Nanobody mutations at a histidine-bearing site on RlpA

A helical histidine, with an imidazole ring able both to pack and to hydrogen-bond, marked this site on the bacterial endolytic peptidoglycan transglycosylase RlpA. The site also included a phenylalanine, a leucine and a stretch running from a tyrosine to an arginine. All structures and binding changes here came from computation, and none was measured in the lab.

Target sequence: MRLILLTLLSLTLTACSTFGPGSSDEGLASYYGSRHHGKKTASGEPFNQYALTAAHRTLPFGSKVRVTNLRNNKSVVVRINDRGPHVRKRIIDLSFQAAKDLDMLHDGVAPVRLQPLN

Starting nanobody: EVQLVESGGGLVEAGGSLRLSCVASGLTSDDYSMAWFRQVPGQEREFVSHIIWGHGYTYYADSVKGRFTISRDNAKNAMYLQMNELKPDDTAVYYCAAVVGLGKKFSDPENYDFWGQGTQVTVSS

Modelled complex:
């Protein structure tokens, strides 16, 4: 009886660990270089590296998304105004300011979770 | 061609200060990182600090945070490392490094394509 309780606790911890990477909501984030600043995005809006914006493959332009850096649990809310990235496992490209607020500039890329708002 | 030339190393007593300089030539884009690494013989290079040139974003290793300040001078194409409150453990050869392109792990020496010759810093007790 006591051994069965320990195995059930182990199974519940294992079940929690299957929740995670590989979902459409989780993947790698990167960020734009400064050379993109002022260039037209796919929405027609000029890219502003200091605004809280991002590129996503499919989310509607104007969508608000909470981006959580899974390494440090910092979050930022960005508005989708561009399309991409088109590299496997990369699900979002952030403005410089958004990447700075997530403390990921020195890492280059970060594992993130996306939570659309509304 | 990219060339990096360090200067400003030397011998200093513990608690003292030094300022290192790195003059760069051949870097024409703003999308690059310059960094300081240091190395004690027989050990791997240790990250000290980096600056993203176009934006001026700076980052420091925990071991130097609060004591060292990285800065840039665009007009001189120079990067500086102000080292205050120096300790014997800061003794090393200090290297200037650079890489073109962002989105890399800038604390990893394997991501840097261009290196200076190094300048010796020795902190006596």

Numbering runs sequentially along each chain, without an antibody scheme. Mutations are always in the binder, and each variant was compared with the parent, the best design up to that point. At the start, the binder's CDR1 met target G33, S34 and R35, CDR2 met F96, L105 and H106, and CDR3 met Y31 and H106.

D31->E + F106->L was predicted to bind better and became the parent. In CDR1, the longer glutamate lay against target G33 and R35 but lacked the aspartate's salt bridge to R35 and hydrogen bonds to S34 and R35. In CDR3, binder L106 kept the backbone hydrogen bond with target H106. Binder H55 gained a hydrogen bond to the target Y32 backbone, but the contacts did not clearly explain the improvement.

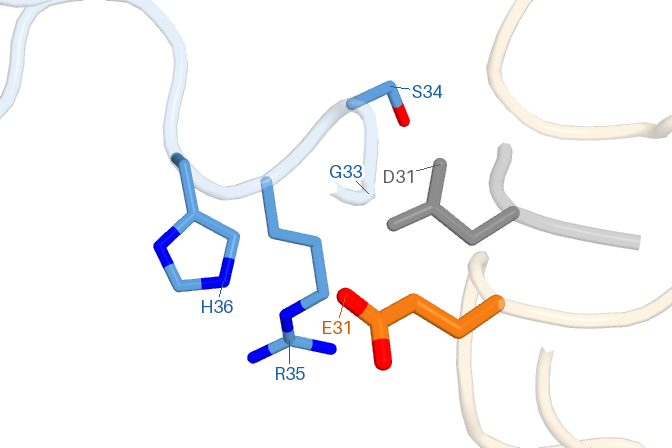
D31->E beside target G33, S34, R35 and H36, with the old side chain gray, the new one orange and target residues blue. In every panel, a dashed line is a polar contact in that particular model; a bond that most other predictions lack is treated as absent in the text.

For I52->H + L102->W, the predicted effect was strongly negative. Position 52 in CDR2 only grazed target Y31 and L105 with either residue. The CDR3 tryptophan covered G33 as well as Y31, while binder H55 lost its bond to target Y32. The large ring may have displaced the neighbouring loop.

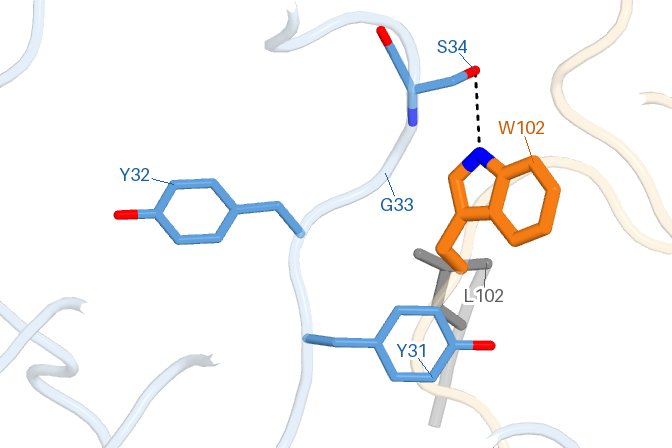
L102->W beside target Y31, Y32, G33 and S34.

K105->R + D108->E left predicted binding about the same, and the parent stayed. Where the CDR3 lysine had only brushed the target, arginine formed a salt bridge with D107. It also approached the positive target R71, which may have cancelled the benefit. Binder position 108 made no consistent contact either way.

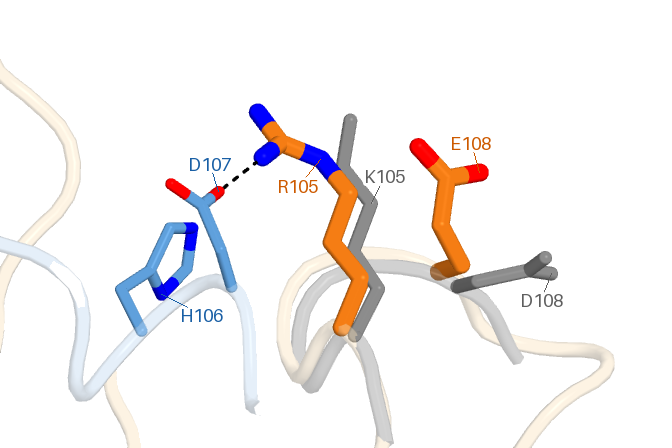
K105->R + D108->E with target H106 and D107.

Y57->T + L102->I was predicted to bind worse. The CDR2 tyrosine had spanned target F96, K100 and L105, whereas the short threonine reached only L105. Binder I102 spread across target Y31, Y32 and G33, but binder H55 lost its hold on Y32, G33 and S34. Losing the broad aromatic surface at 57 was a plausible cause.

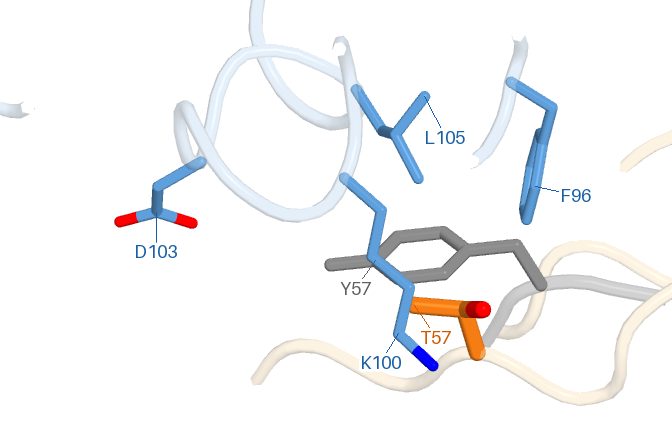
Y57->T beside target F96, K100, D103 and L105.

The predicted effect of D30->T + H50->Y + L102->V was negative by a wide margin. Binder T30 still skimmed target S34, Y50 reproduced the histidine's packing and hydrogen bond with target H106, and V102 still rested on Y31. The visible losses were indirect, between binder H55 and target Y32 and G33, and hardly accounted for so large a drop.

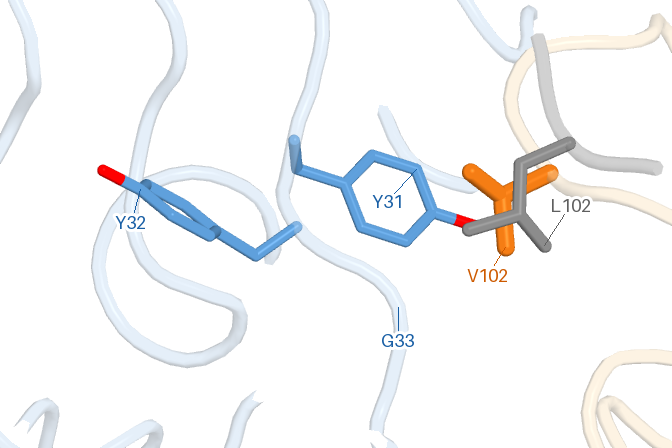
L102->V with target Y31, Y32 and G33.

Y57->L + Y59->S + L106->Y was predicted to bind far worse, and the complex could not be modelled reliably. In the parent, the CDR2 tyrosines had covered target F96, K100, L105 and H106. Removing both rings probably stripped away much of that packing, though the bulkier residue at binder 106 could also have contributed.

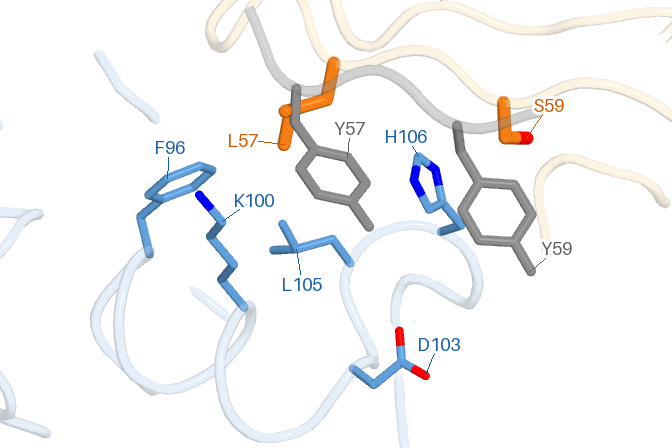
Y57->L + Y59->S near target F96, K100, D103, L105 and H106.

With L102->G + K104->R + K105->N, the predicted effect was sharply negative, and the binder's placement became uncertain. Glycine removed the side chain that had leaned on target Y31 and may have loosened CDR3. The lysines had made only glancing contact around target H106 and D107.

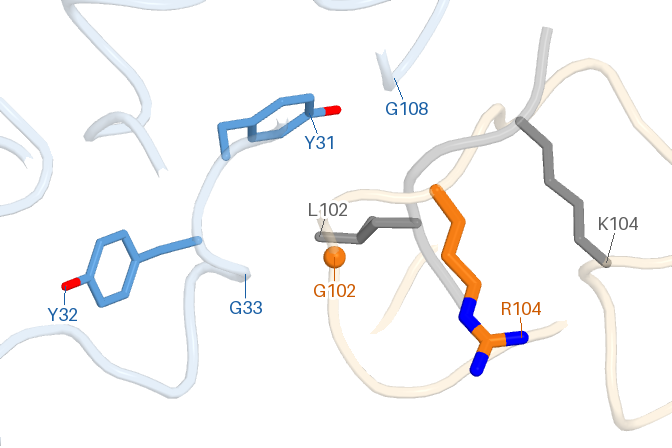
L102->G + K104->R with target Y31, Y32, G33 and G108.

S29->H + E31->V + Y57->W was predicted to bind much worse and gave no dependable arrangement. The CDR1 mutations removed a negative charge beside target R35 and added nothing to complement it. Tryptophan kept position 57 aromatic, but may have fitted poorly against target F96, K100 and L105.

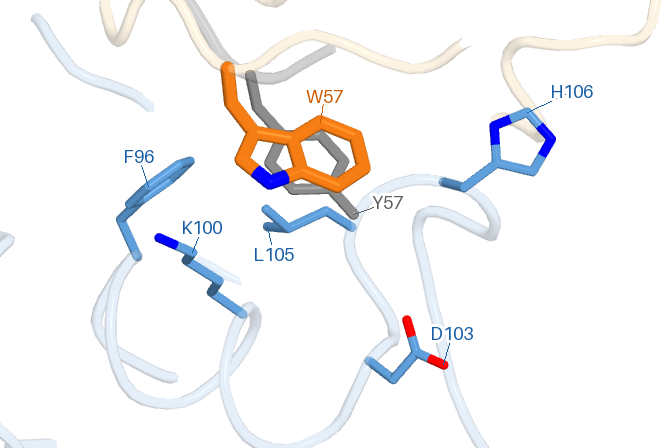
Y57->W beside target F96, K100, D103, L105 and H106.

L102->D + L106->M + S107->E had a large negative predicted effect, with no trustworthy complex to inspect. Aspartate put a charge where leucine had met the ring of target Y31, and glutamate added another at a position bordering target H106. Burying either could have been costly. Whether binder M106 preserved the backbone bond was unknown.

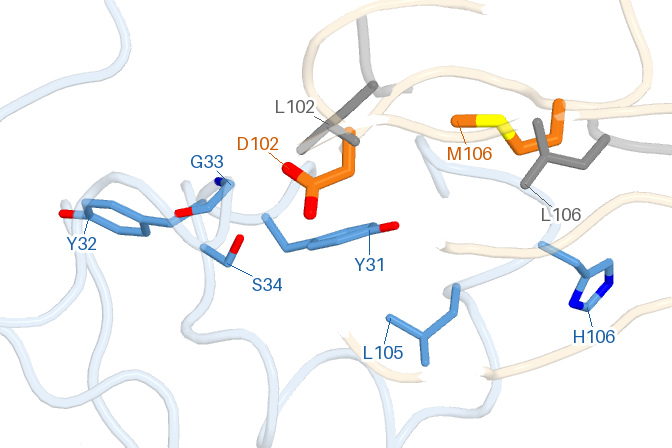
L102->D + L106->M with target Y31, Y32, G33, S34, L105 and H106.

E31->H + H50->N + Y59->N was predicted to bind far worse, and its orientation was unresolved. Binder H50 and Y59 had both pressed rings against target H106. Asparagines could still hydrogen-bond but offered less packing surface, and the acid near target R35 was removed at the same time.

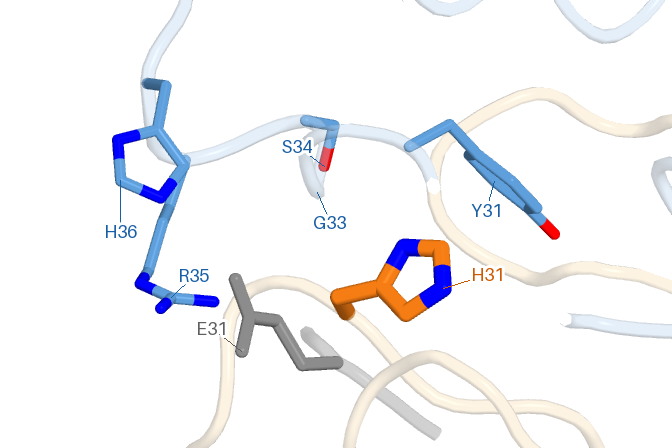
E31->H beside target Y31, G33, S34, R35 and H36.

For H55->F + G103->N + K104->I, the predicted effect was positive, and this variant became the parent. In CDR2, phenylalanine gave up the histidine's hydrogen bonds to target Y32 and Q49 but packed against Y31, G33, S34, Q49 and F96, suggesting that a nonpolar ring suited this patch. In CDR3, N103 settled against target S30 and Y31 and hydrogen-bonded to the Y31 backbone, contacts the glycine had lacked. Binder I104 stayed peripheral, and L102 lost its packing with target Y31. The gain could not be assigned to one mutation.

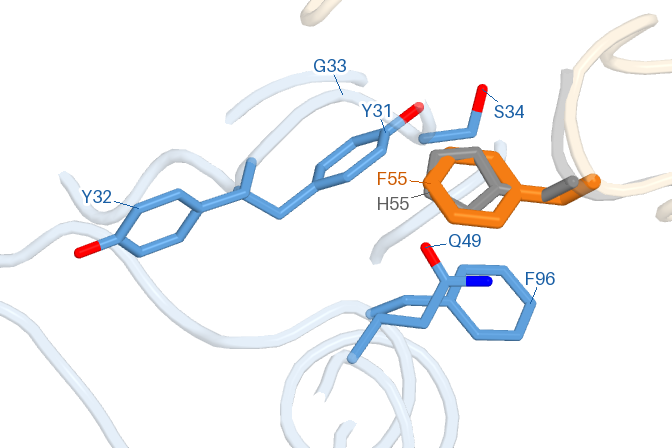
H55->F among target Y31, Y32, G33, S34, Q49 and F96.

S33->A + L102->I was neutral in the prediction and was not kept. Binder position 33 in CDR1 had no lasting contact. Isoleucine at 102 met target Y31, where leucine had been lying on G33. Binder N103, K105 and S107 gained hydrogen bonds with target G108, D107 and H106 respectively, while N103 lost its packing on Y31. The added bonds brought no net advantage.

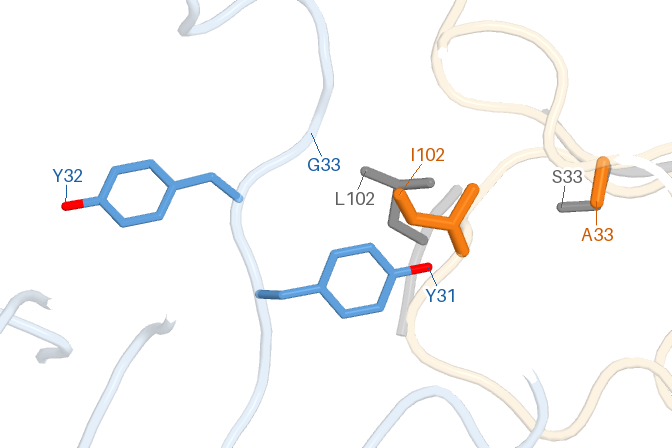
L102->I + S33->A with target Y31, Y32 and G33.

N103->W + K105->Y was predicted to bind much worse, with no credible docking. Tryptophan replaced the small amide that had fitted against target S30 and Y31, and tyrosine replaced a flexible lysine near D107. The added bulk may have crowded CDR3.

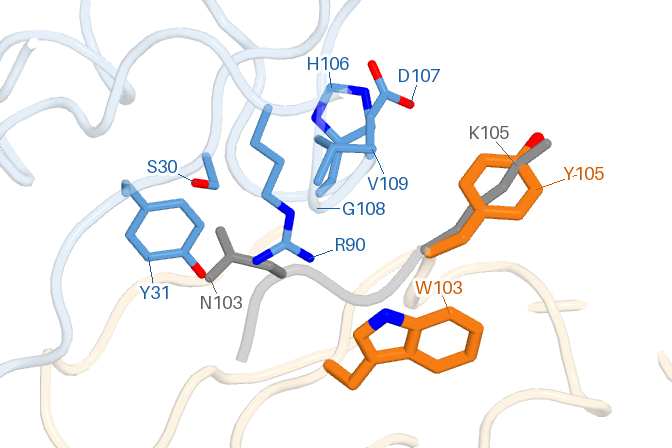
N103->W + K105->Y laid onto the parent's pose, with target S30, Y31, R90, H106, D107, G108 and V109.

The predicted effect of Y59->H + L102->G + N103->H was heavily negative, and the binding mode was left in doubt. The variant shrank a ring on target H106, removed the leucine on G33 and replaced the amide bonded to the Y31 backbone. Any of these could have mattered.

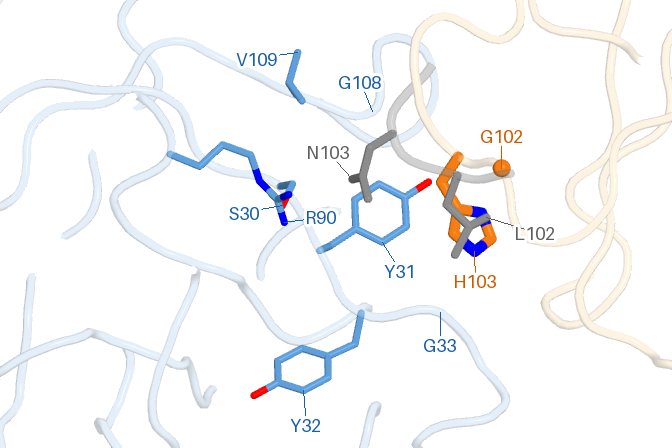
N103->H + L102->G near target S30, Y31, Y32, G33, R90, G108 and V109.

H50->R + K105->Y was predicted to bind far worse and yielded no reliable structure. A long, charged arginine may have been a poor substitute for the compact ring against target H106. However, K105->Y had now appeared in two variants that fell steeply, so it was also suspect.

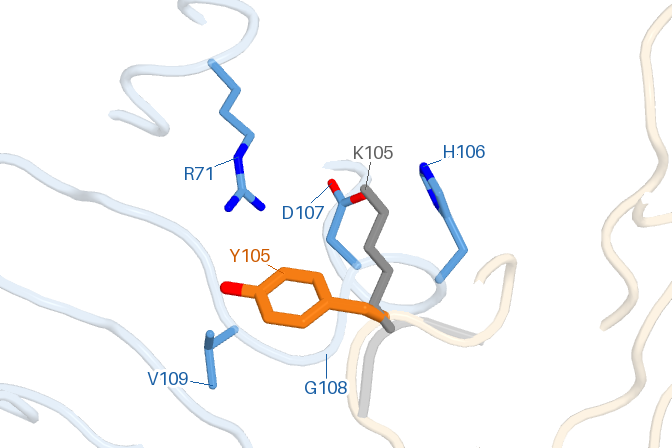
K105->Y laid onto the parent's pose, with target R71, H106, D107, G108 and V109.

S29->D + G54->A + L102->I was predicted to bind better and was carried forward. In CDR1, aspartate formed a salt bridge with target R35, which the serine had scarcely reached. Binder A54 in CDR2 stayed at the edge of target S34, and I102 again met Y31 instead of G33. Since L102->I had brought no gain alongside S33->A, the new charge pair was the likeliest explanation, although it was not tested alone.

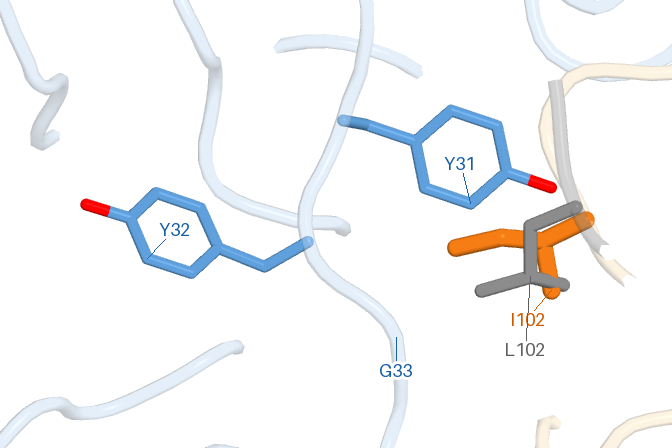
L102->I beside target Y31, Y32 and G33.

H50->F + L106->Y + S107->G had a strongly negative predicted effect. Phenylalanine still packed against target H106 but could not make the histidine's hydrogen bond. Binder Y106 kept its backbone bond and added packing on that same residue, while G107 drifted out of contact. Framework F47 lost target H106, and binder N103 lost its packing on target S30 and Y31, suggesting that the new rings had shifted the wider interface.

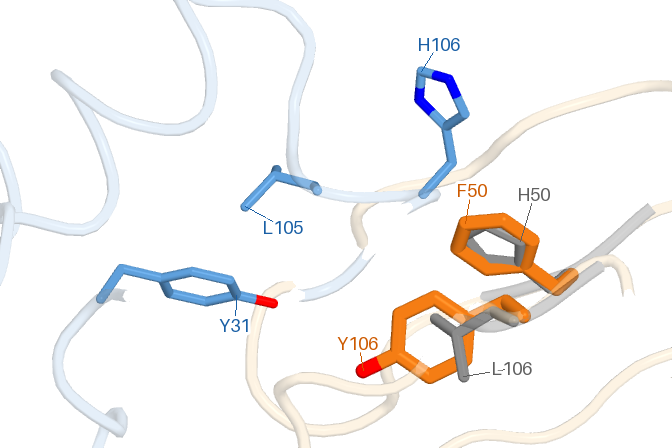
L106->Y + H50->F with target Y31, L105 and H106.

D30->T + K105->N was predicted to bind much worse. Binder position 30 lost its faint contact with target S34. Binder N105 gained a backbone hydrogen bond with target D107, and the I102 backbone gained one to Y31, but N103 again lost its packing on S30 and Y31. That loss, or the removal of charges near target R35 and D107, may have outweighed the new bonds.

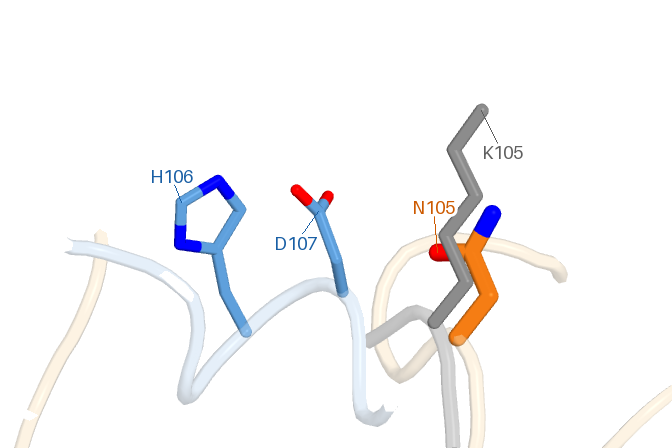
K105->N beside target H106 and D107.

The best design overall carried S29->D + D31->E + G54->A + H55->F + L102->I + G103->N + K104->I + F106->L. It was predicted to bind far better than the start, with a confidently modelled interface in which binder E31 hydrogen-bonded to target S34 and the backbone of S34 and R35.

Final nanobody: EVQLVESGGGLVEAGGSLRLSCVASGLTDDEYSMAWFRQVPGQEREFVSHIIWAFGYTYYADSVKGRFTISRDNAKNAMYLQMNELKPDDTAVYYCAAVVGINIKLSDPENYDFWGQGTQVTVSS

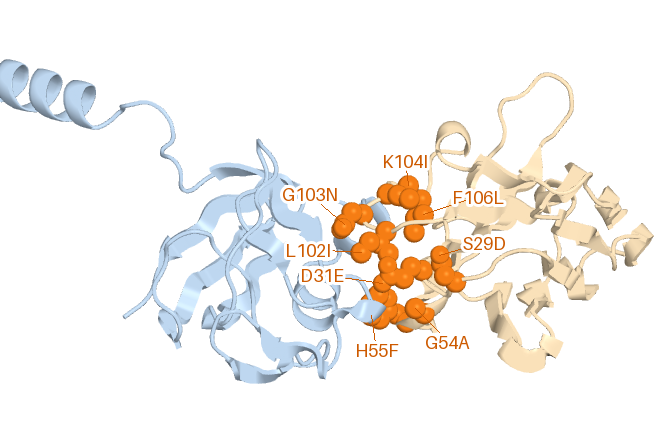
The final complex, with the target pale blue, the binder pale orange and side chains differing from the start as orange spheres.

The predictions favored surrounding target H106 with rings from binder F47, H50 and Y59, with a hydrogen bond from H50 and a backbone bond from L106. They favored tyrosine at binder 57 across target F96, K100 and L105, and phenylalanine at 55 between F96 and the G33 region. Target Y31 was best served by leucine or isoleucine at binder 102 and asparagine at 103, and target R35 by acidic residues at 29 and 31.

Because mutations always came in groups, the warnings apply to combinations. The predictions disfavored variants that replaced H50, Y57 or Y59, put large rings at 102, 103, 105 or 106, shrank or charged position 102, or removed an acid from CDR1. Extra hydrogen bonds along CDR3 brought no predicted gain when N103 lost its packing against target Y31.